Designing a minibinder for the response regulator RpfG

The binder covers a mostly helical surface on RpfG, a cyclic di-GMP phosphodiesterase response regulator from Candidatus Heimdallarchaeota archaeon LC_3. The patch runs from acidic E32 and D33 past L36, A37, K39, F40 and L41 to T44 and Y45, with F54, N55, K138 and I142 at its edges.

Target sequence: MHSMETKDLIDTTLKYTKNLDKKKILIVDDNEDQLLALKFLFTTYNKDKEYITFNSPEKAIKYLIRLKDEKYQEIMNEVDDIDIIISDYNMLPKNGLDFFKDLQKIDSSIPFILISSFLSDSIKNAAYELGVLDCIEKQVNIREMLNKIAFYIT

Starting binder, 65 residues: PSFWDVLVRLVSLVRRNGPADEGWAEKRQKKAFIAKALGLSEEEERNLLRRLARHVDEVQRELEQ

Predicted starting complex, target first:
Amino acid sequence: MHSMETKDLIDTTLKYTKNLDKKKILIVDDNEDQLLALKFLFTTYNKDKEYITFNSPEKAIKYLIRLKDEKYQEIMNEVDDIDIIISDYNMLPKNGLDFFKDLQKIDSSIPFILISSFLSDSIKNAAYELGVLDCIEKQVNIREMLNKIAFYIT
Amino acid sequence: PSFWDVLVRLVSLVRRNGPADEGWAEKRQKKAFIAKALGLSEEEERNLLRRLARHVDEVQRELEQ
Repeated sequence: MHSMETKDLIDTTLKYTKNLDKKKILIVDDNEDQLLALKFLFTTYNKDKEYITFNSPEKAIKYLIRLKDEKYQEIMNEVDDIDIIISDYNMLPKNGLDFFKDLQKIDSSIPFILISSFLSDSIKNAAYELGVLDCIEKQVNIREMLNKIAFYIT
Repeated sequence: PSFWDVLVRLVSLVRRNGPADEGWAEKRQKKAFIAKALGLSEEEERNLLRRLARHVDEVQRELEQ
């Protein structure tokens, strides 16, 4: 095989493998304006990621259950699709911690970050005791928020 | 107002007026105020709004699936 043809095949294979290993970030917020704003910021600030958005915890859980389905796993290389979950706290009828508890029944291994406009010490302490990775405030400093998220998803 | 608050408000305006700029003529003063708060030139504002309009359209289709 000619060295140029072999190199091209190797390069194509490496590119394909890299695209399959692209980190996938799941974002949940029932306020659609905020959800759209978050995705816009993340795709602008950290472009080499896939962002999957849901406007309810229920939709996110259905998606994750479907990914774990044996039929779906045969089509998609095992459930390696979600690297981290970022969820708002203020959601109804279930808040972000209720969502985390429901998620743990399905898959307790996915890192989970709680994000909110306001996070009391009580909410943060409860989140950390449950196993939430970090709690981040949206409004304090947008650059600081983006840097903290980038730390977890790089 | 914080950058986050301004951005969320811009997203809301784009959603209500659609991807085209037709409805934005009526809201020009509000857009100018918001763009000024972000420190953008007129060209940067137009580019931001264009990007936001595409973004909103894409994500809304995803959310409706």

The binder starts out holding this patch with its first and third helices. All structures and outcomes here are computed, and none is measured. Each design makes changes to the incumbent, the best binder so far, and is compared with it.

What would you expect from L38M? Expect weaker binding, by prediction. Binder L38, in the second helix, has no steady target contact, and with methionine the complex cannot be modelled reliably. The contacts do not explain why. The starting binder remains the incumbent.

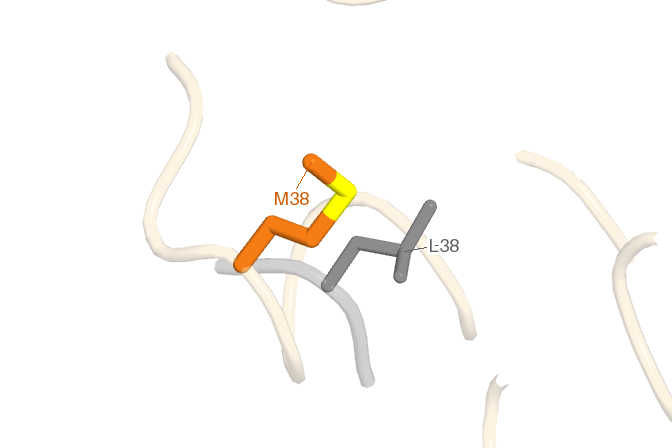
L38M overlaid on the earlier pose, with the old side chain gray, the new one orange and no target residue (blue in these close-ups) near enough to draw. In every panel, a dashed line is a polar contact in that particular model; the discussion ignores those that don't recur across predictions.

Is binding lost with K27M and A53E? No, a large gain is predicted, and this becomes the incumbent. Neither position, in the second and third helices respectively, touches the target steadily before or after. Elsewhere, binder L38 now meets target Y45 and binder V56 meets target L36, while binder W4 leaves target I142. The benefit seems indirect, and neither change can be credited alone.

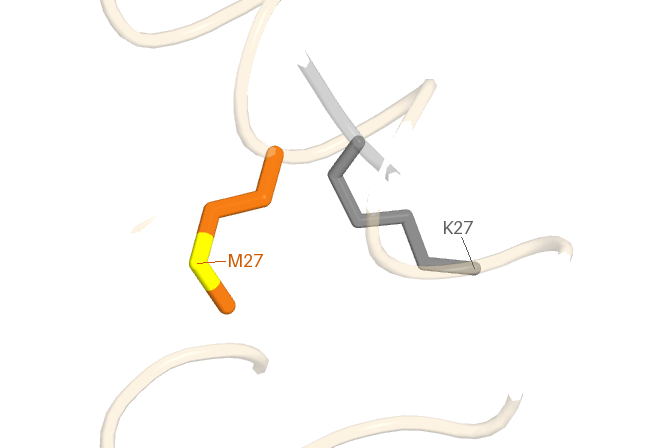
K27M, with the old binder overlaid on the new pose and no target residue nearby.

Could W4E weaken the interaction? Yes, the predicted loss is large, and the change is dropped. Binder W4, in the first helix, lies against target Q34, A37, L38, L41 and K138. Glutamate leaves no dependable pose, probably because a charge is costly to bury in this largely nonpolar site.

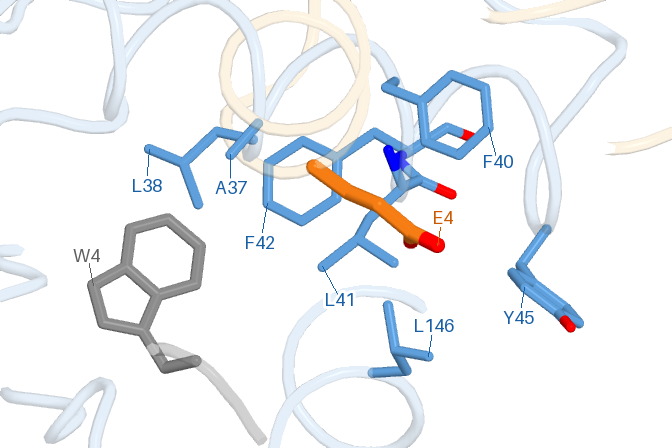
W4E overlaid on the earlier pose, near target A37, L38, L41 and F42.

What would you expect from L52Y with H55Y? Expect much weaker predicted binding, so the incumbent stays. Both third-helix residues rest on target F40, and with the tyrosines no convincing complex emerges. Larger rings may crowd F40, though either change could be responsible.

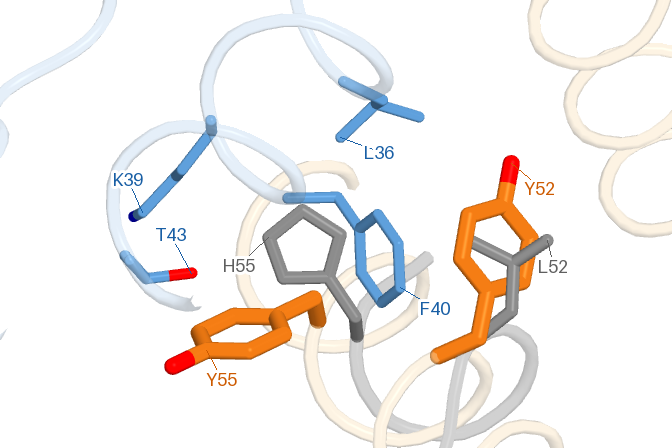
L52Y and H55Y beside target L36, K39, F40 and T43.

Is binding lost with W4V? No, it is roughly preserved in the prediction, though the incumbent keeps its place. Valine gives up tryptophan's contacts with target Q34, A37, L38 and L41, keeps K138 and adds M145. Binder S2 also reaches target Q139, and binder H55 reaches target L36. Set beside W4E, this suggests that nonpolar character matters more here than size.

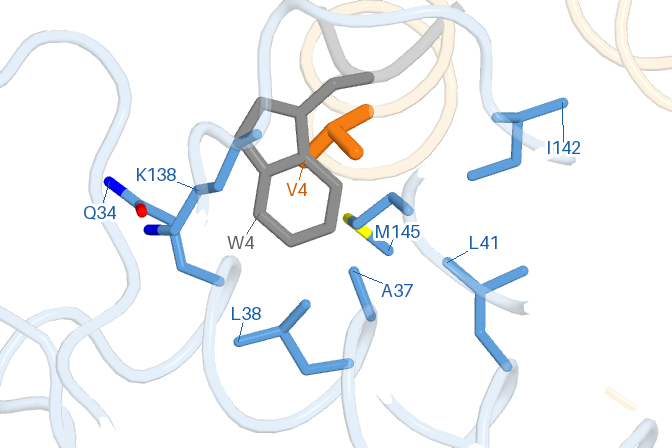
W4V among target Q34, A37, L38, L41, K138 and M145.

Could L40E weaken the interaction? Unlikely; predicted binding stays similar, and the change is not kept. This binder loop position has no steady target contact as leucine or glutamate. Binder R51 loses its hydrogen bond to target T44, so that bond appears dispensable here.

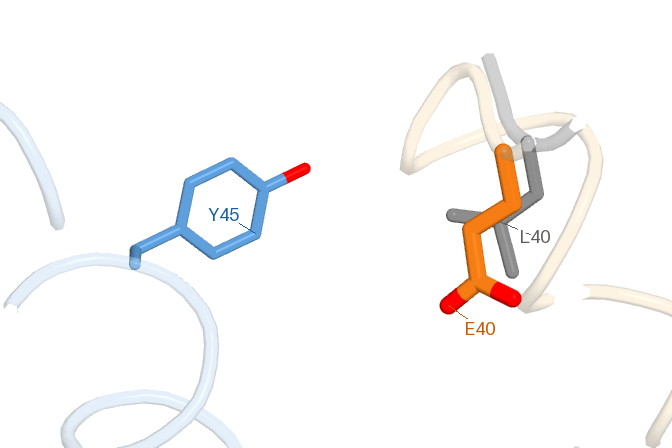
L40E near target Y45.

What would you expect from L40R with E62D? Expect a steep fall in predicted binding, which rules out the pair. The loop arginine only grazes target R143. In the third helix, E62 forms a salt bridge with target K39, whereas aspartate, one carbon shorter, makes no steady contact. Binder R51 also lets go of target F40 and T44. The lost bridge is a plausible cause, but is not tested alone.

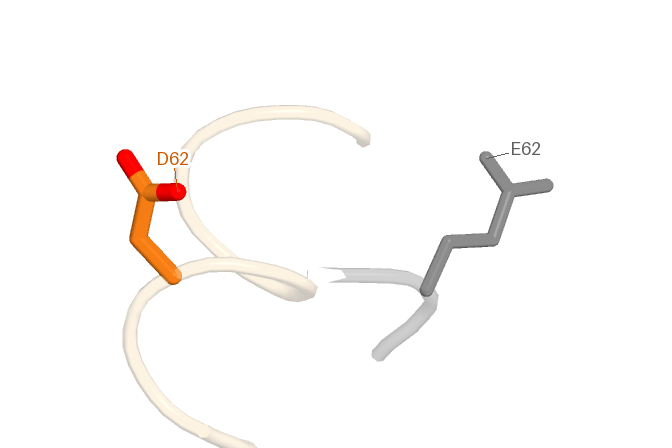
E62D, with the old binder overlaid on the new pose and no target residue close enough to show.

Is binding lost with V56M and E62N? Yes, it declines sharply in the model, and both are discarded. In the incumbent's third helix, V56 touches target L36 and E62 pairs with target K39; the new design has no reliable placement. Asparagine lacks the charge for a salt bridge and methionine may be too long, but their effects cannot be separated.

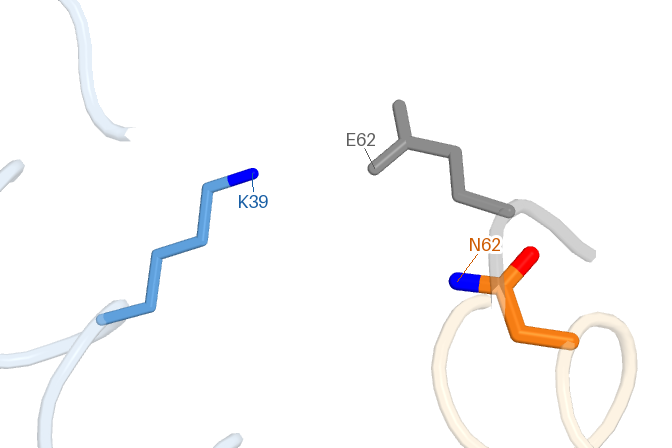
E62N overlaid on the earlier pose, beside target K39.

Could R51W weaken the interaction? Yes, greatly by prediction, so arginine stays. From the third helix, R51 lies along target F40 and hydrogen-bonds to T44. Tryptophan keeps F40 and touches T43 instead of T44, while binder V59 loses target K39. Since the L40E design sheds the same hydrogen bond harmlessly, the rigid ring may be the problem, perhaps by shifting the helix.

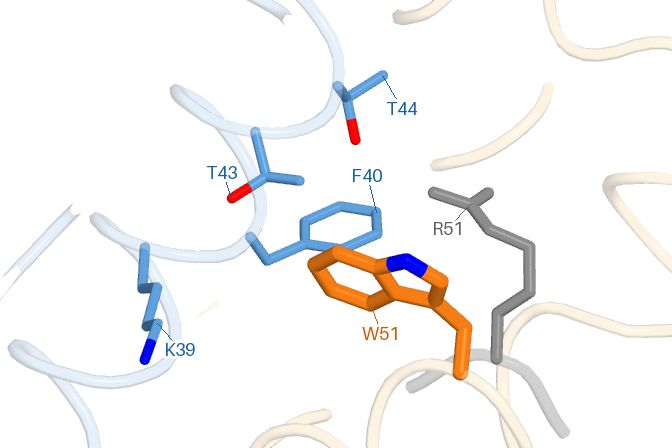
R51W with target K39, F40, T43 and T44.

What would you expect from L38V with V59I? Expect far weaker computed binding, leaving the incumbent in place. Binder L38 touches target Y45, and binder V59, in the third helix, sits against target L36 and K39. After the changes, the pose is uncertain. Shortening one side chain may open a gap, or enlarging the other may crowd its site.

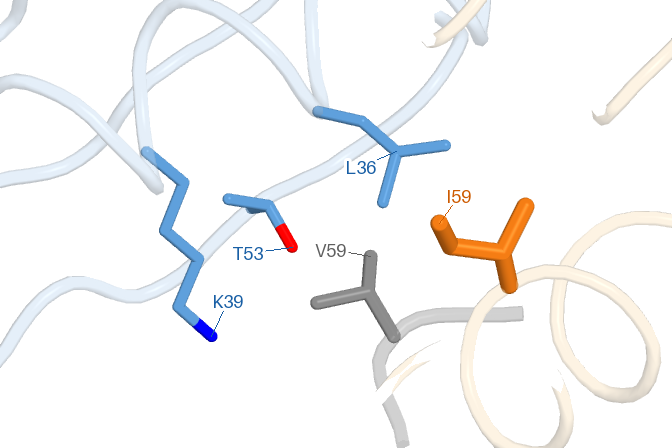
V59I overlaid on the earlier pose, near target L36, K39 and T53.

Is binding lost with V56L? Yes, predicted binding drops steeply, and valine is retained. Both side chains touch target L36, so the contacts alone do not explain the loss. The space may suit only a compact residue, which would also fit the design containing V56M.

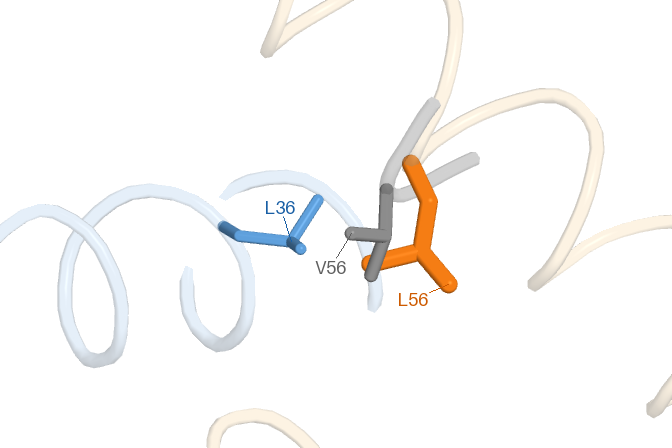
V56L against target L36.

Could W4D with V59L weaken the interaction? Yes, a large loss is predicted, and neither is kept. The tryptophan's nonpolar site and the valine's contacts with target L36 and K39 give way to an unresolved pose. Aspartate echoes the trouble with glutamate at binder position 4, so little can be concluded about V59L itself.

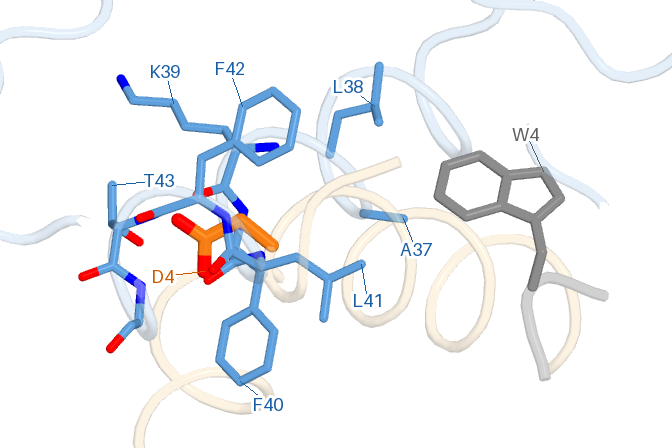
W4D overlaid on the earlier pose, near target A37, L38, L41 and F42.

What would you expect from A37G, V56Y, V59I and L63F together? Expect much weaker binding in the model, so all are dropped. Binder A37, in the second helix, makes a backbone hydrogen bond to target R143. Binder V56 and V59 cover target L36, and binder L63 lies against target E32, L35, F54 and N55. No trustworthy pose survives. Glycine may loosen its helix while the larger residues overfill the third helix's face, but no single cause is isolated.

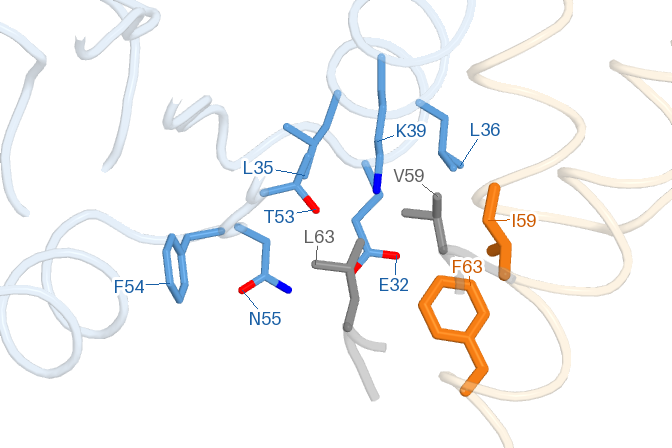
L63F and V59I overlaid on the earlier pose, near target E32, L35, L36, K39, F54 and N55.

Is binding lost with H55P? Yes, the computed decline is large, and histidine stays. Binder H55 rests on target F40, and proline yields no credible complex. Lacking a backbone NH, proline probably disrupts the third helix as well as removing that contact.

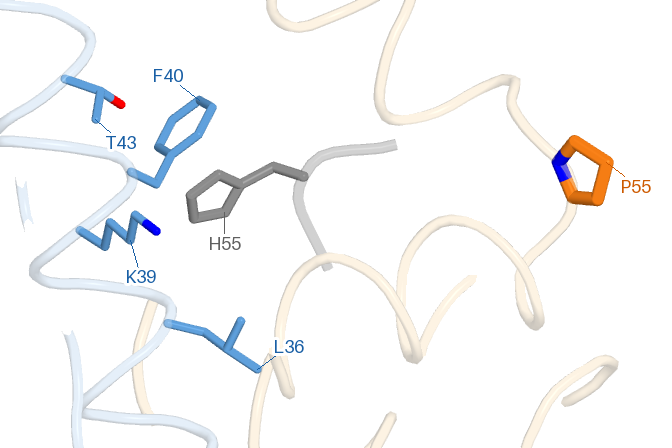
H55P overlaid on the earlier pose, beside target L36, K39, F40 and T43.

Could K31A weaken the interaction? Unlikely; it is predicted to strengthen it, and this becomes the incumbent. Neither lysine nor alanine at this second-helix position touches the target steadily, and binder V8 even loses target D33. The contacts offer no explanation, though alanine may steady the helix.

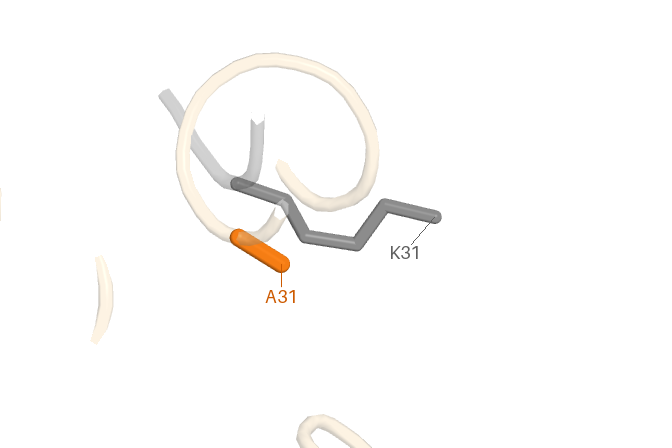
K31A, with no target residue in range.

What would you expect from P19L, A35S, L38M and R50E together? Expect stronger predicted binding, and all are carried forward. Binder positions 19 (loop), 35 (second helix) and 50 (third helix) make no steady target contact either way. Binder L38, by now touching target L41, becomes a methionine that spans target F40, T44 and Y45. Binder V8 and S12 engage target D33, and binder L63 adds target T53. Methionine's flexibility may help it fit, but L38M alone hurts the starting binder's prediction, so its value seems to depend on context, and the credit is shared.

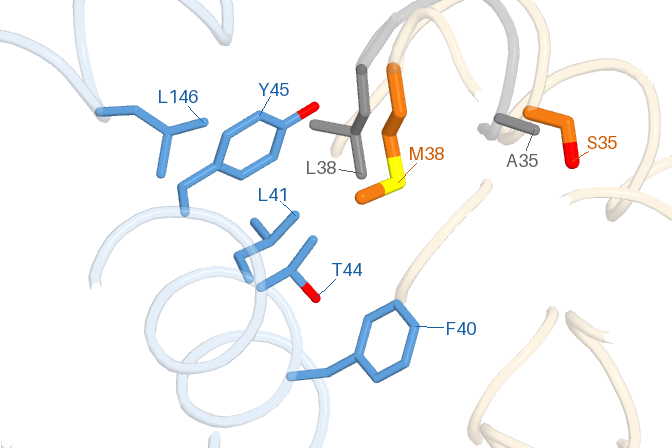
L38M and A35S near target F40, L41, T44, Y45 and L146.

Is binding lost with D5S and V8L? Yes, predicted binding falls a long way, and the incumbent stands. In the first helix, D5 has no steady contact, while V8 fits against target D33 and Q34. The new design finds no dependable pose. Leucine may be too bulky, or serine may weaken the helix.

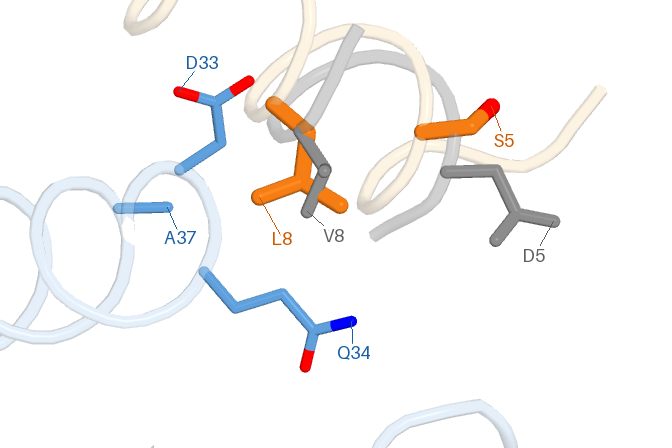
D5S and V8L beside target D33, Q34 and A37.

The best design overall carries P19L, K27M, K31A, A35S, L38M, R50E and A53E. Its interface is modelled with confidence, and it is predicted to bind far better than the start.

Final sequence: PSFWDVLVRLVSLVRRNGLADEGWAEMRQKAAFISKAMGLSEEEERNLLERLERHVDEVQRELEQ

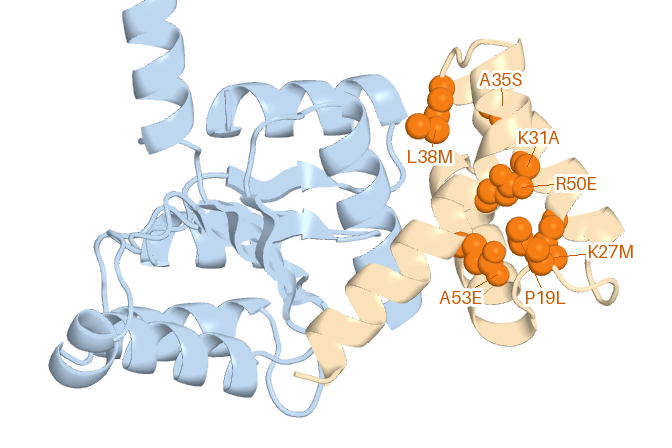
The final complex, with the target pale blue, the binder pale orange and side chains that differ from the start as orange spheres.

What does this target want from a binder? The predictions favor a nonpolar first-helix face, with binder F3, W4, L7, V8 and V11 over the surface around target Q34, A37 and L41. Position 4 accepts tryptophan or valine, but acids are best avoided. Binder S12 hydrogen-bonds to target D33, and binder R15 forms salt bridges with target E32 and D33, although neither is varied here.

Around target F40, the favored arrangement is binder M38, L48, L52, a flexible R51 and H55, which also hydrogen-bonds to the target's backbone. Compact valines at binder positions 56 and 59 cover target L36, binder E62 has the length and charge to reach target K39, and binder L63 lies by target L35 and F54. The predictions argue against proline or extra bulk on this third-helix face, most directly at positions 51, 55 and 56. They favor preserving its fit and varying positions outside the interface, where all the retained changes except L38M lie.